# An antibody Fv against a Rhizobium rhizogenes KTSC domain

The site on this KTSC domain-containing protein from Rhizobium rhizogenes mixes aromatic and aliphatic side chains with acids and arginines, mostly on β-strands. A binder has to cover the nonpolar surface without burying a charge that lacks a partner. All structures and binding effects here are computed rather than measured, and may be mistaken.

Target: MEYYSLRSSLVRNILYDENAGNLDLFFVNGEIRCFSDVPKDVIRKLTQSKSPGRYYMRAIRDKYPRR

Starting Fv: VH: QVQLVESGGGLVQPGGSLRLSCAASGFTFSDRAISWVRQAPGKGLEWVSAIEGSGGSTYYADSVKGRFTISRDNSKNTLYLQMNSLRAEDTAVYYCARTVELRGRFIFMDVWGQGTLVTVSS VL: QSALTQPASVSGSPGQSITISCTGTSSDFSNGFGVSWYQQHPGKAPKLMIYGVRLRPSGVSNRFSGSKSGNTASLTISGLQAGDEADYYCSSYDSSKKIWVFGTGTKVEIK

The predicted pose of the binder on its target:
Amino acid sequence: MEYYSLRSSLVRNILYDENAGNLDLFFVNGEIRCFSDVPKDVIRKLTQSKSPGRYYMRAIRDKYPRR
Amino acid sequence: QVQLVESGGGLVQPGGSLRLSCAASGFTFSDRAISWVRQAPGKGLEWVSAIEGSGGSTYYADSVKGRFTISRDNSKNTLYLQMNSLRAEDTAVYYCARTVELRGRFIFMDVWGQGTLVTVSS
Amino acid sequence: QSALTQPASVSGSPGQSITISCTGTSSDFSNGFGVSWYQQHPGKAPKLMIYGVRLRPSGVSNRFSGSKSGNTASLTISGLQAGDEADYYCSSYDSSKKIWVFGTGTKVEIK
């Protein structure tokens, strides 16, 4: 699993496993949200975003299956 | 391929010292917290120590505080455990384990090494 | 350092389901990111099976499931197979004491 720290007031860290496209987001409030079928390119965009929290809301939150 | 390899175990007398190493490969070592976990023969797992990716914060179980020192050299992708004033109850297999850490809270250990045996005996 | 309480052993027949309990205090579970479970075959390193109470890493069979109610976490193994015979440990971070806590371990036996 790949682990990233984000510059975001909403999402502190992510875990990504590209075998199943599994993305786990660790929120600042202690909540964990988990998604499947997330392409690696989305992880690249999320981690390179100037506003990862906004990118999450626009491109991830309502687009990929929850698990 | 993510890998952790422990070394430096052996036989040592009570009161002696030993330094363990854990060589990491296949990931960005400085991004990850790492823990030492030990297992006495026929017994369960016991957490020993952890260090944040930067090396700035270290954590110890009460059973080893003041005797063991965790450190890391991020330029060599290597974790260390200096064990001083060793006792018979420190006899165990010592594992290093890559740890997910958030704001000083350790969550789980996703990759483990094979372990190195430390025997403290006269 | 305290340990989370697990039964010493649990046994089952091939194809059956078994459940391993893991009980602690509210402090033991104060992490907020849940409980993890580790499988260990004799002479081998532990392997992460479950994190965040119920999540499986890639490559872990969906026969393994986790849950938690109050201060008791559970690991359920369905479709029990010979390869599941191992020791199982739960773990949680005690944020008040800033220490990891492992369970006492459970040996799973196939009969």

Antibody residues are marked HC (heavy chain) or LC (light chain), and unmarked residues are the target's. Numbering is sequential along each chain. Each mutant is built on and compared with the parent, the best design so far.

## HC D31S+E52S+R103Y and LC K97A

This mutant is predicted to bind better and becomes the parent. In CDR-H3, HC R103 lies against R12, bringing like charges together. Tyrosine keeps that packing, removes the charge and hydrogen-bonds to the backbone of F26 and F27. HC 31 only grazes Y3 before and after, while HC 52 and LC 97 make no lasting contact. Relief of repulsion is a plausible explanation, though the edits are not tested separately.

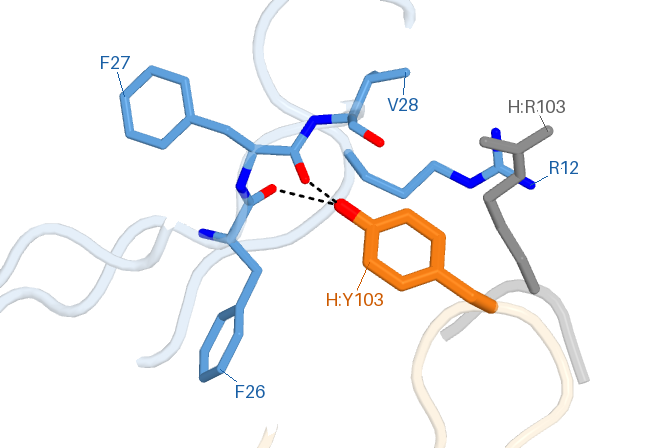
HC R103Y beside R12, F26, F27 and V28, with the old side chain gray, the new one orange and target residues blue. Here and below, any dashes link polar atoms that lie close in one sampled model; some don't hold up in repeat predictions, and the text doesn't count them.

## LC L55I

This edit is predicted to be tolerated, with no clear gain, so the parent stays. Leucine at this CDR-L2 position rests on C34. Isoleucine reaches both C34 and I32, and LC F33 also picks up I32. The similarly sized aliphatic side chains appear interchangeable on this patch.

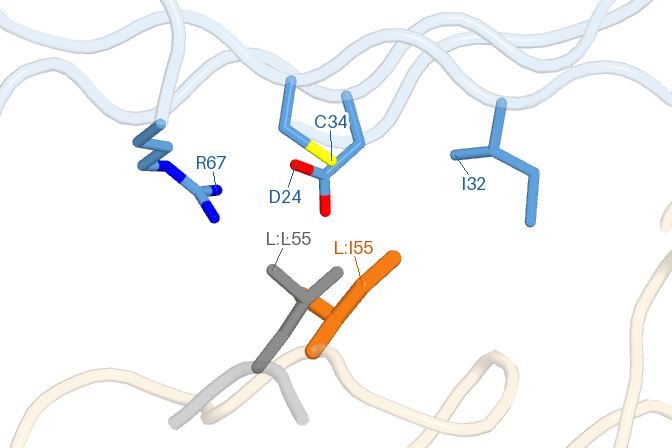
LC L55I with D24, I32, C34 and R67.

## HC R32N+V100S

Together these edits are expected to hurt, and neither is kept. HC R32, in CDR-H1, lies on Y3 and hydrogen-bonds to the M1 backbone, while HC V100, in CDR-H3, covers Y3 and L15. The mutant has no reliable placement on the target. Shortening the arginine and making the valine polar probably leaves Y3 poorly covered.

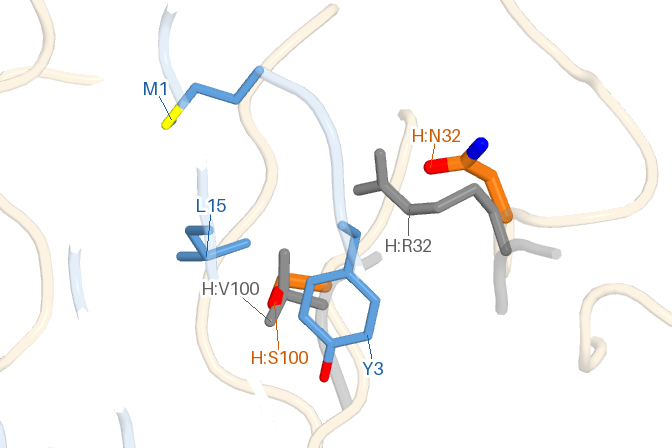
HC V100S and HC R32N with M1, Y3 and L15.

## HC R32I and LC Y51R+R54W+L55W

The modelled interaction gets much weaker, and the parent stands. LC Y51, a framework residue beside CDR-L2, sits against M1, L15 and D24 and hydrogen-bonds to D24. Arginine could in principle pair with that acid, but lacks the ring. The other edits remove the side chains bonding to the backbone of M1 (HC R32) and R67 (LC R54), and put a much larger group where LC L55 meets C34. No dependable pose emerges to show which matters most.

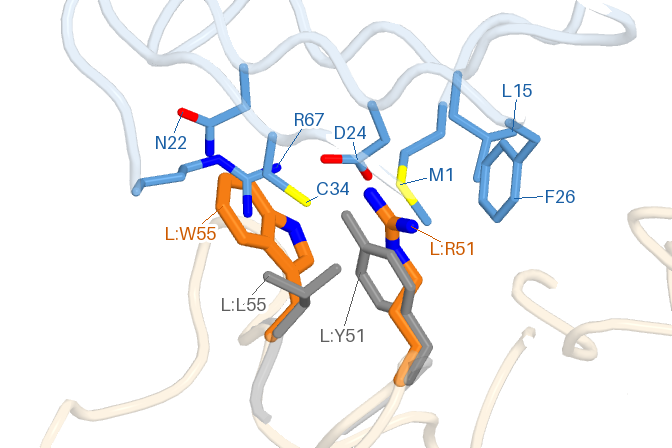
LC Y51R and LC L55W laid onto the parent's pose, near M1, L15, D24, C34 and R67.

## HC F108M and LC F33R+Y51E+L55F

This combination is predicted to be very damaging and is dropped. In the parent, HC F108 and LC Y51 both cover M1 and L15, LC F33 touches G30, and LC L55 meets C34. The mutant's binding mode is unresolved. It gives up rings over the nonpolar patch and could place a glutamate next to D24, and either may be costly.

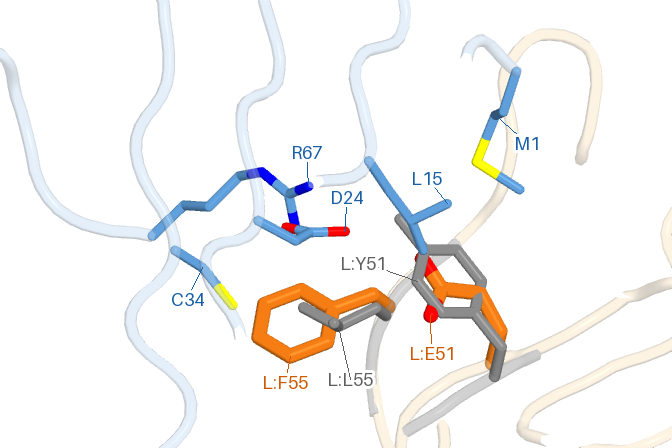
LC Y51E and LC L55F laid onto the parent's pose, near M1, L15, D24, C34 and R67.

## LC L55D

Alone, this edit is predicted to bind far worse, and leucine stays. The parent's contact with C34 gives way to a complex that cannot be placed with confidence. Since isoleucine is tolerated, the position probably needs nonpolar character. A carboxylate would have to shed water against C34, with the acidic D24 nearby.

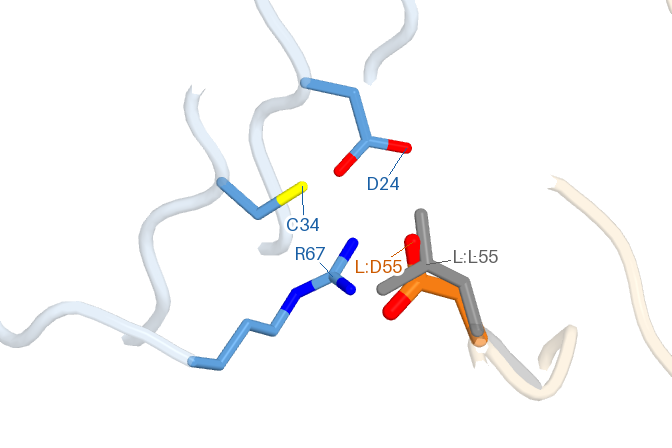
LC L55D laid onto the parent's pose, near D24, C34 and R67.

## HC I107A

The edit is expected to help, and this mutant is the new parent. Neither isoleucine nor alanine at this CDR-H3 position holds a contact with the target, but HC Y103 now also meets G30. The smaller side chain may let the loop settle differently, an indirect effect that the contacts cannot confirm.

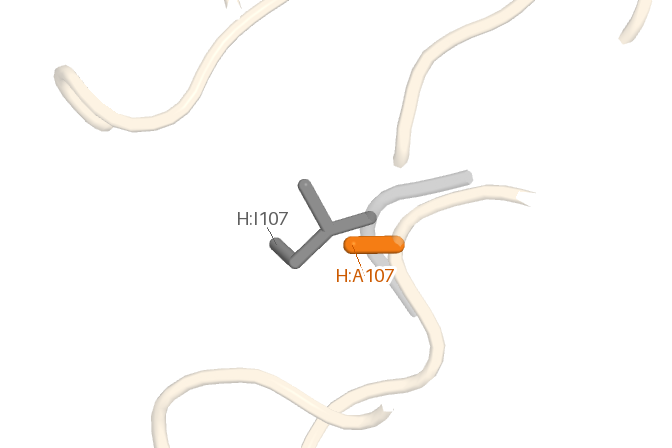
HC I107A, with no target residue close enough to draw.

## HC R98M+E101F

These CDR-H3 edits are expected to hurt badly and are not carried forward. In the parent, HC R98 just brushes M1, and the backbone of HC E101 hydrogen-bonds to Y3. Neither replacement keeps a steady contact. HC Y103 also loses G30 and its backbone bond to N13. New packing of HC L102 on Y3, HC F106 on F26 and LC F33 on I32 does not compensate. Losing main-chain bonds through side-chain edits suggests that the loop shifts.

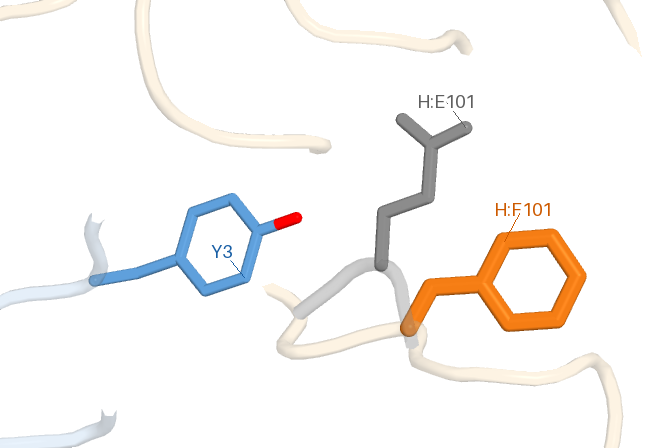
HC E101F beside Y3.

## LC F29V+W100F

The pair is predicted to be advantageous, and both edits pass into the parent. They shrink side chains in CDR-L1 and CDR-L3 that have no stable target contact before or after. HC Y103 loses its touch on G30, so that contact seems inessential. The contacts do not explain the gain.

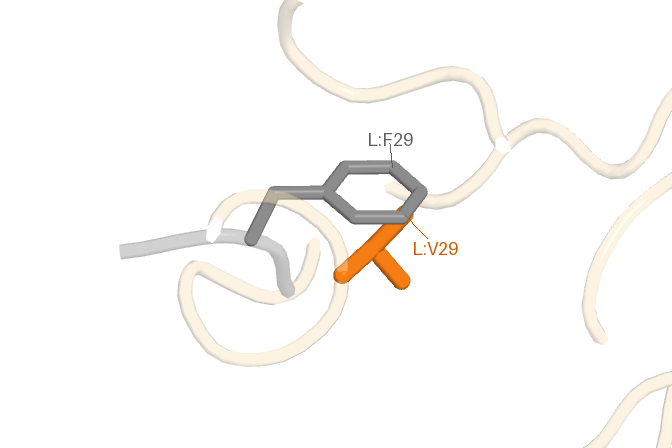
LC F29V, with no target residue near enough to appear.

## HC L102Y+Y103Q+F108M and LC Y51R

This mutant is predicted to bind much worse, leaving the parent in place. HC L102 lies on N13 and F26, HC Y103 on R12, F26 and F27, and HC F108 and LC Y51 on M1 and L15. LC Y51 also hydrogen-bonds to D24 and R67. The edits disturb both nonpolar patches at once, and without a credible pose their effects cannot be separated.

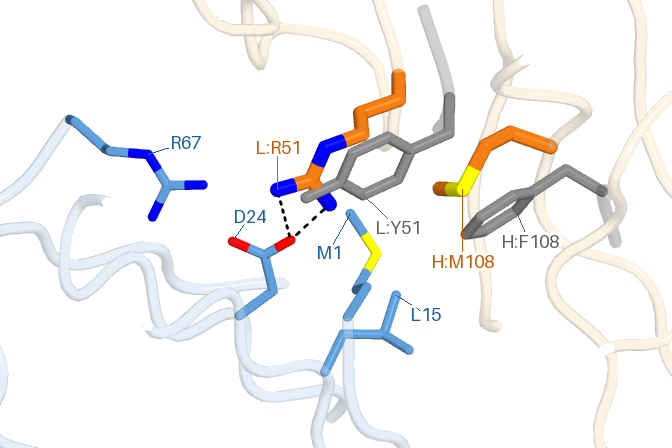
LC Y51R and HC F108M with M1, L15, D24 and R67.

## HC R32S+V100P+D110G and LC Y51L

A large loss is predicted, and the set is discarded. HC R32 and HC D110 both hydrogen-bond to the M1 backbone, which serine and glycine are unlikely to reach. Proline may distort CDR-H3 where HC V100 covers Y3 and L15, and leucine lacks the hydroxyl that LC Y51 offers D24 and R67. These remain inferences, as the mutant finds no well-defined pose.

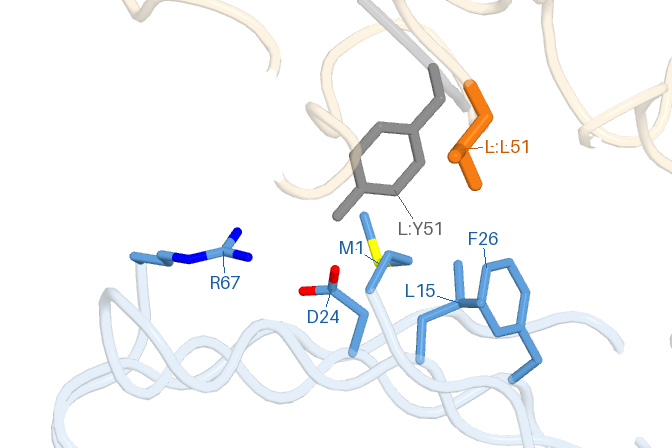
LC Y51L with M1, L15, D24, F26 and R67.

## HC R98Y and LC Y51Q

Here the modelled interaction weakens sharply, so the parent is retained. HC R98 hydrogen-bonds to the M1 backbone in this parent, a geometry that tyrosine may not match. Glutamine can form hydrogen bonds as LC Y51 does, but has no ring to lay over M1 and L15. The mutant's position on the target is uncertain, and either edit could be responsible.

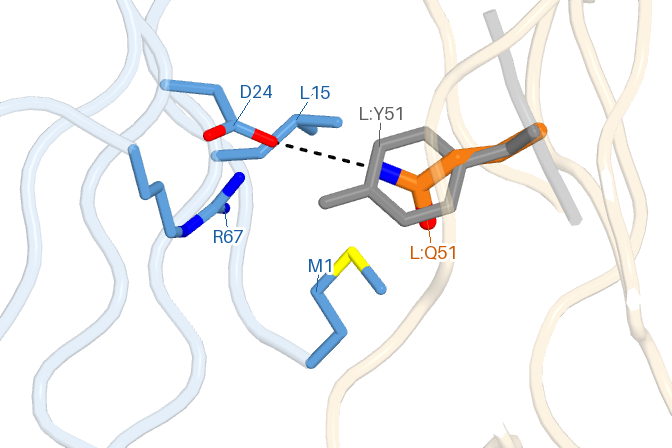
LC Y51Q with M1, L15, D24 and R67.

## HC Y103V

Valine is predicted to be tolerated, ranking about level with the parent, which keeps tyrosine. It retains packing on R12 and F26 and the backbone bond to N13, and trades F27, including the hydrogen bond, for V28. LC F33 gains F26, G30 and I32, while HC R32 and HC R98 lose their bonds to M1 and HC V100 leaves L15. An aromatic ring therefore seems optional here.

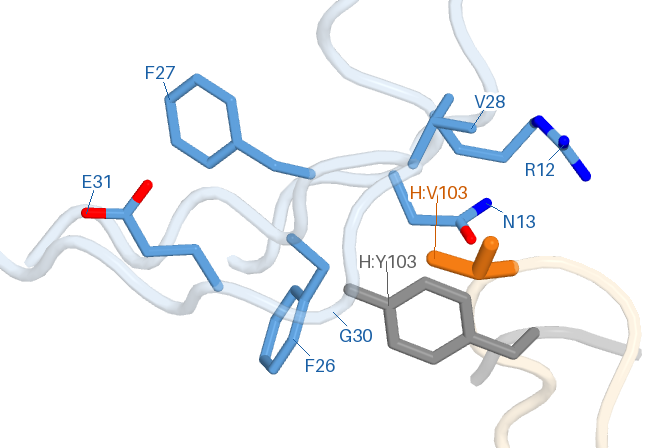
HC Y103V among R12, N13, F26, F27 and V28.

## HC Y103S

Serine is predicted to be severely damaging and is not adopted. It still touches R12 and keeps the backbone bond to N13, but loses F26 and F27. HC V100 also leaves Y3, although HC L102 gains Y3 and LC F33 gains F26. The contrast with valine suggests that this position needs nonpolar bulk against F26, which a small polar side chain cannot supply.

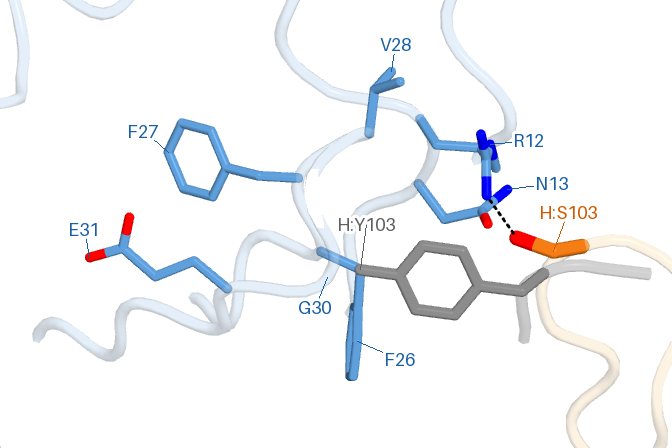
HC Y103S among R12, N13, F26, F27 and V28.

## HC L102M and LC R56E

The modelled interaction becomes far weaker, and the parent is unchanged. Methionine keeps the leucine's contact with F26 but loses N13. LC R56, in CDR-L2, only skims N22 and R67, whereas the glutamate's backbone hydrogen-bonds to R67. Meanwhile HC R32, HC V100 and HC E101 all lose Y3. That loss may outweigh the new bond, though it is unclear which edit causes it.

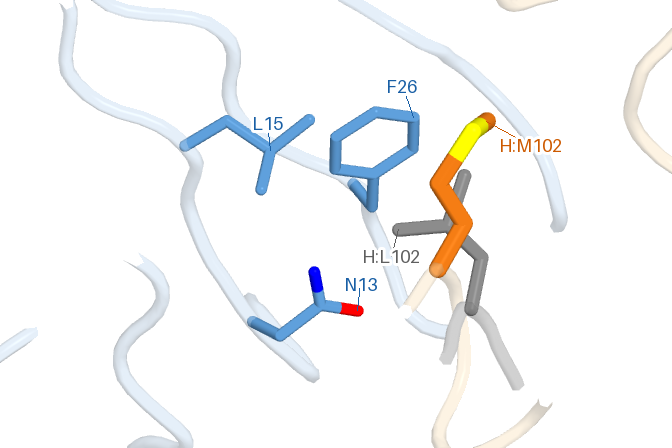
HC L102M with N13, L15 and F26.

## The final design

The best design carries HC D31S+E52S+R103Y+I107A and LC F29V+K97A+W100F. It is predicted to bind far better than the start, with moderate confidence in the modelled interface.

Final Fv: VH: QVQLVESGGGLVQPGGSLRLSCAASGFTFSSRAISWVRQAPGKGLEWVSAISGSGGSTYYADSVKGRFTISRDNSKNTLYLQMNSLRAEDTAVYYCARTVELYGRFAFMDVWGQGTLVTVSS VL: QSALTQPASVSGSPGQSITISCTGTSSDVSNGFGVSWYQQHPGKAPKLMIYGVRLRPSGVSNRFSGSKSGNTASLTISGLQAGDEADYYCSSYDSSAKIFVFGTGTKVEIK

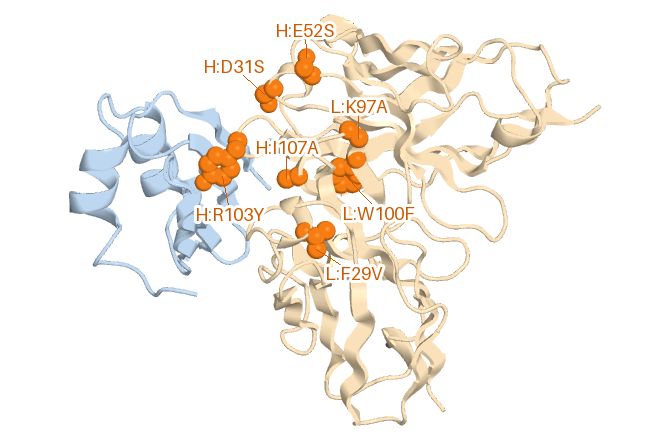
The final complex, with the target pale blue, the binder pale orange and side chains that differ from the start as orange spheres.

## What this target wants

The predictions favor an uncharged side chain with nonpolar bulk at HC 103, tyrosine or valine, against R12 and F26, with HC L102 alongside on N13 and F26. At LC 55 they favor leucine or isoleucine over C34. Smaller side chains at noncontacting loop positions, such as HC A107, can also help.

The rest of the modelled interface centres on M1, Y3 and L15, covered by HC R32, HC V100, HC F108 and LC Y51. HC R32, HC R98 and HC D110 hydrogen-bond to the M1 backbone, the HC E101 backbone to Y3, and LC Y51 to D24 and R67. These residues look worth keeping, although each is edited only in combination. LC S58, which bonds to D17, is untested.

The predictions argue against serine at HC 103, aspartate at LC 55, replacing the ring and hydroxyl of LC Y51, and edits that uncover Y3. A positive charge facing R12 is probably also best avoided.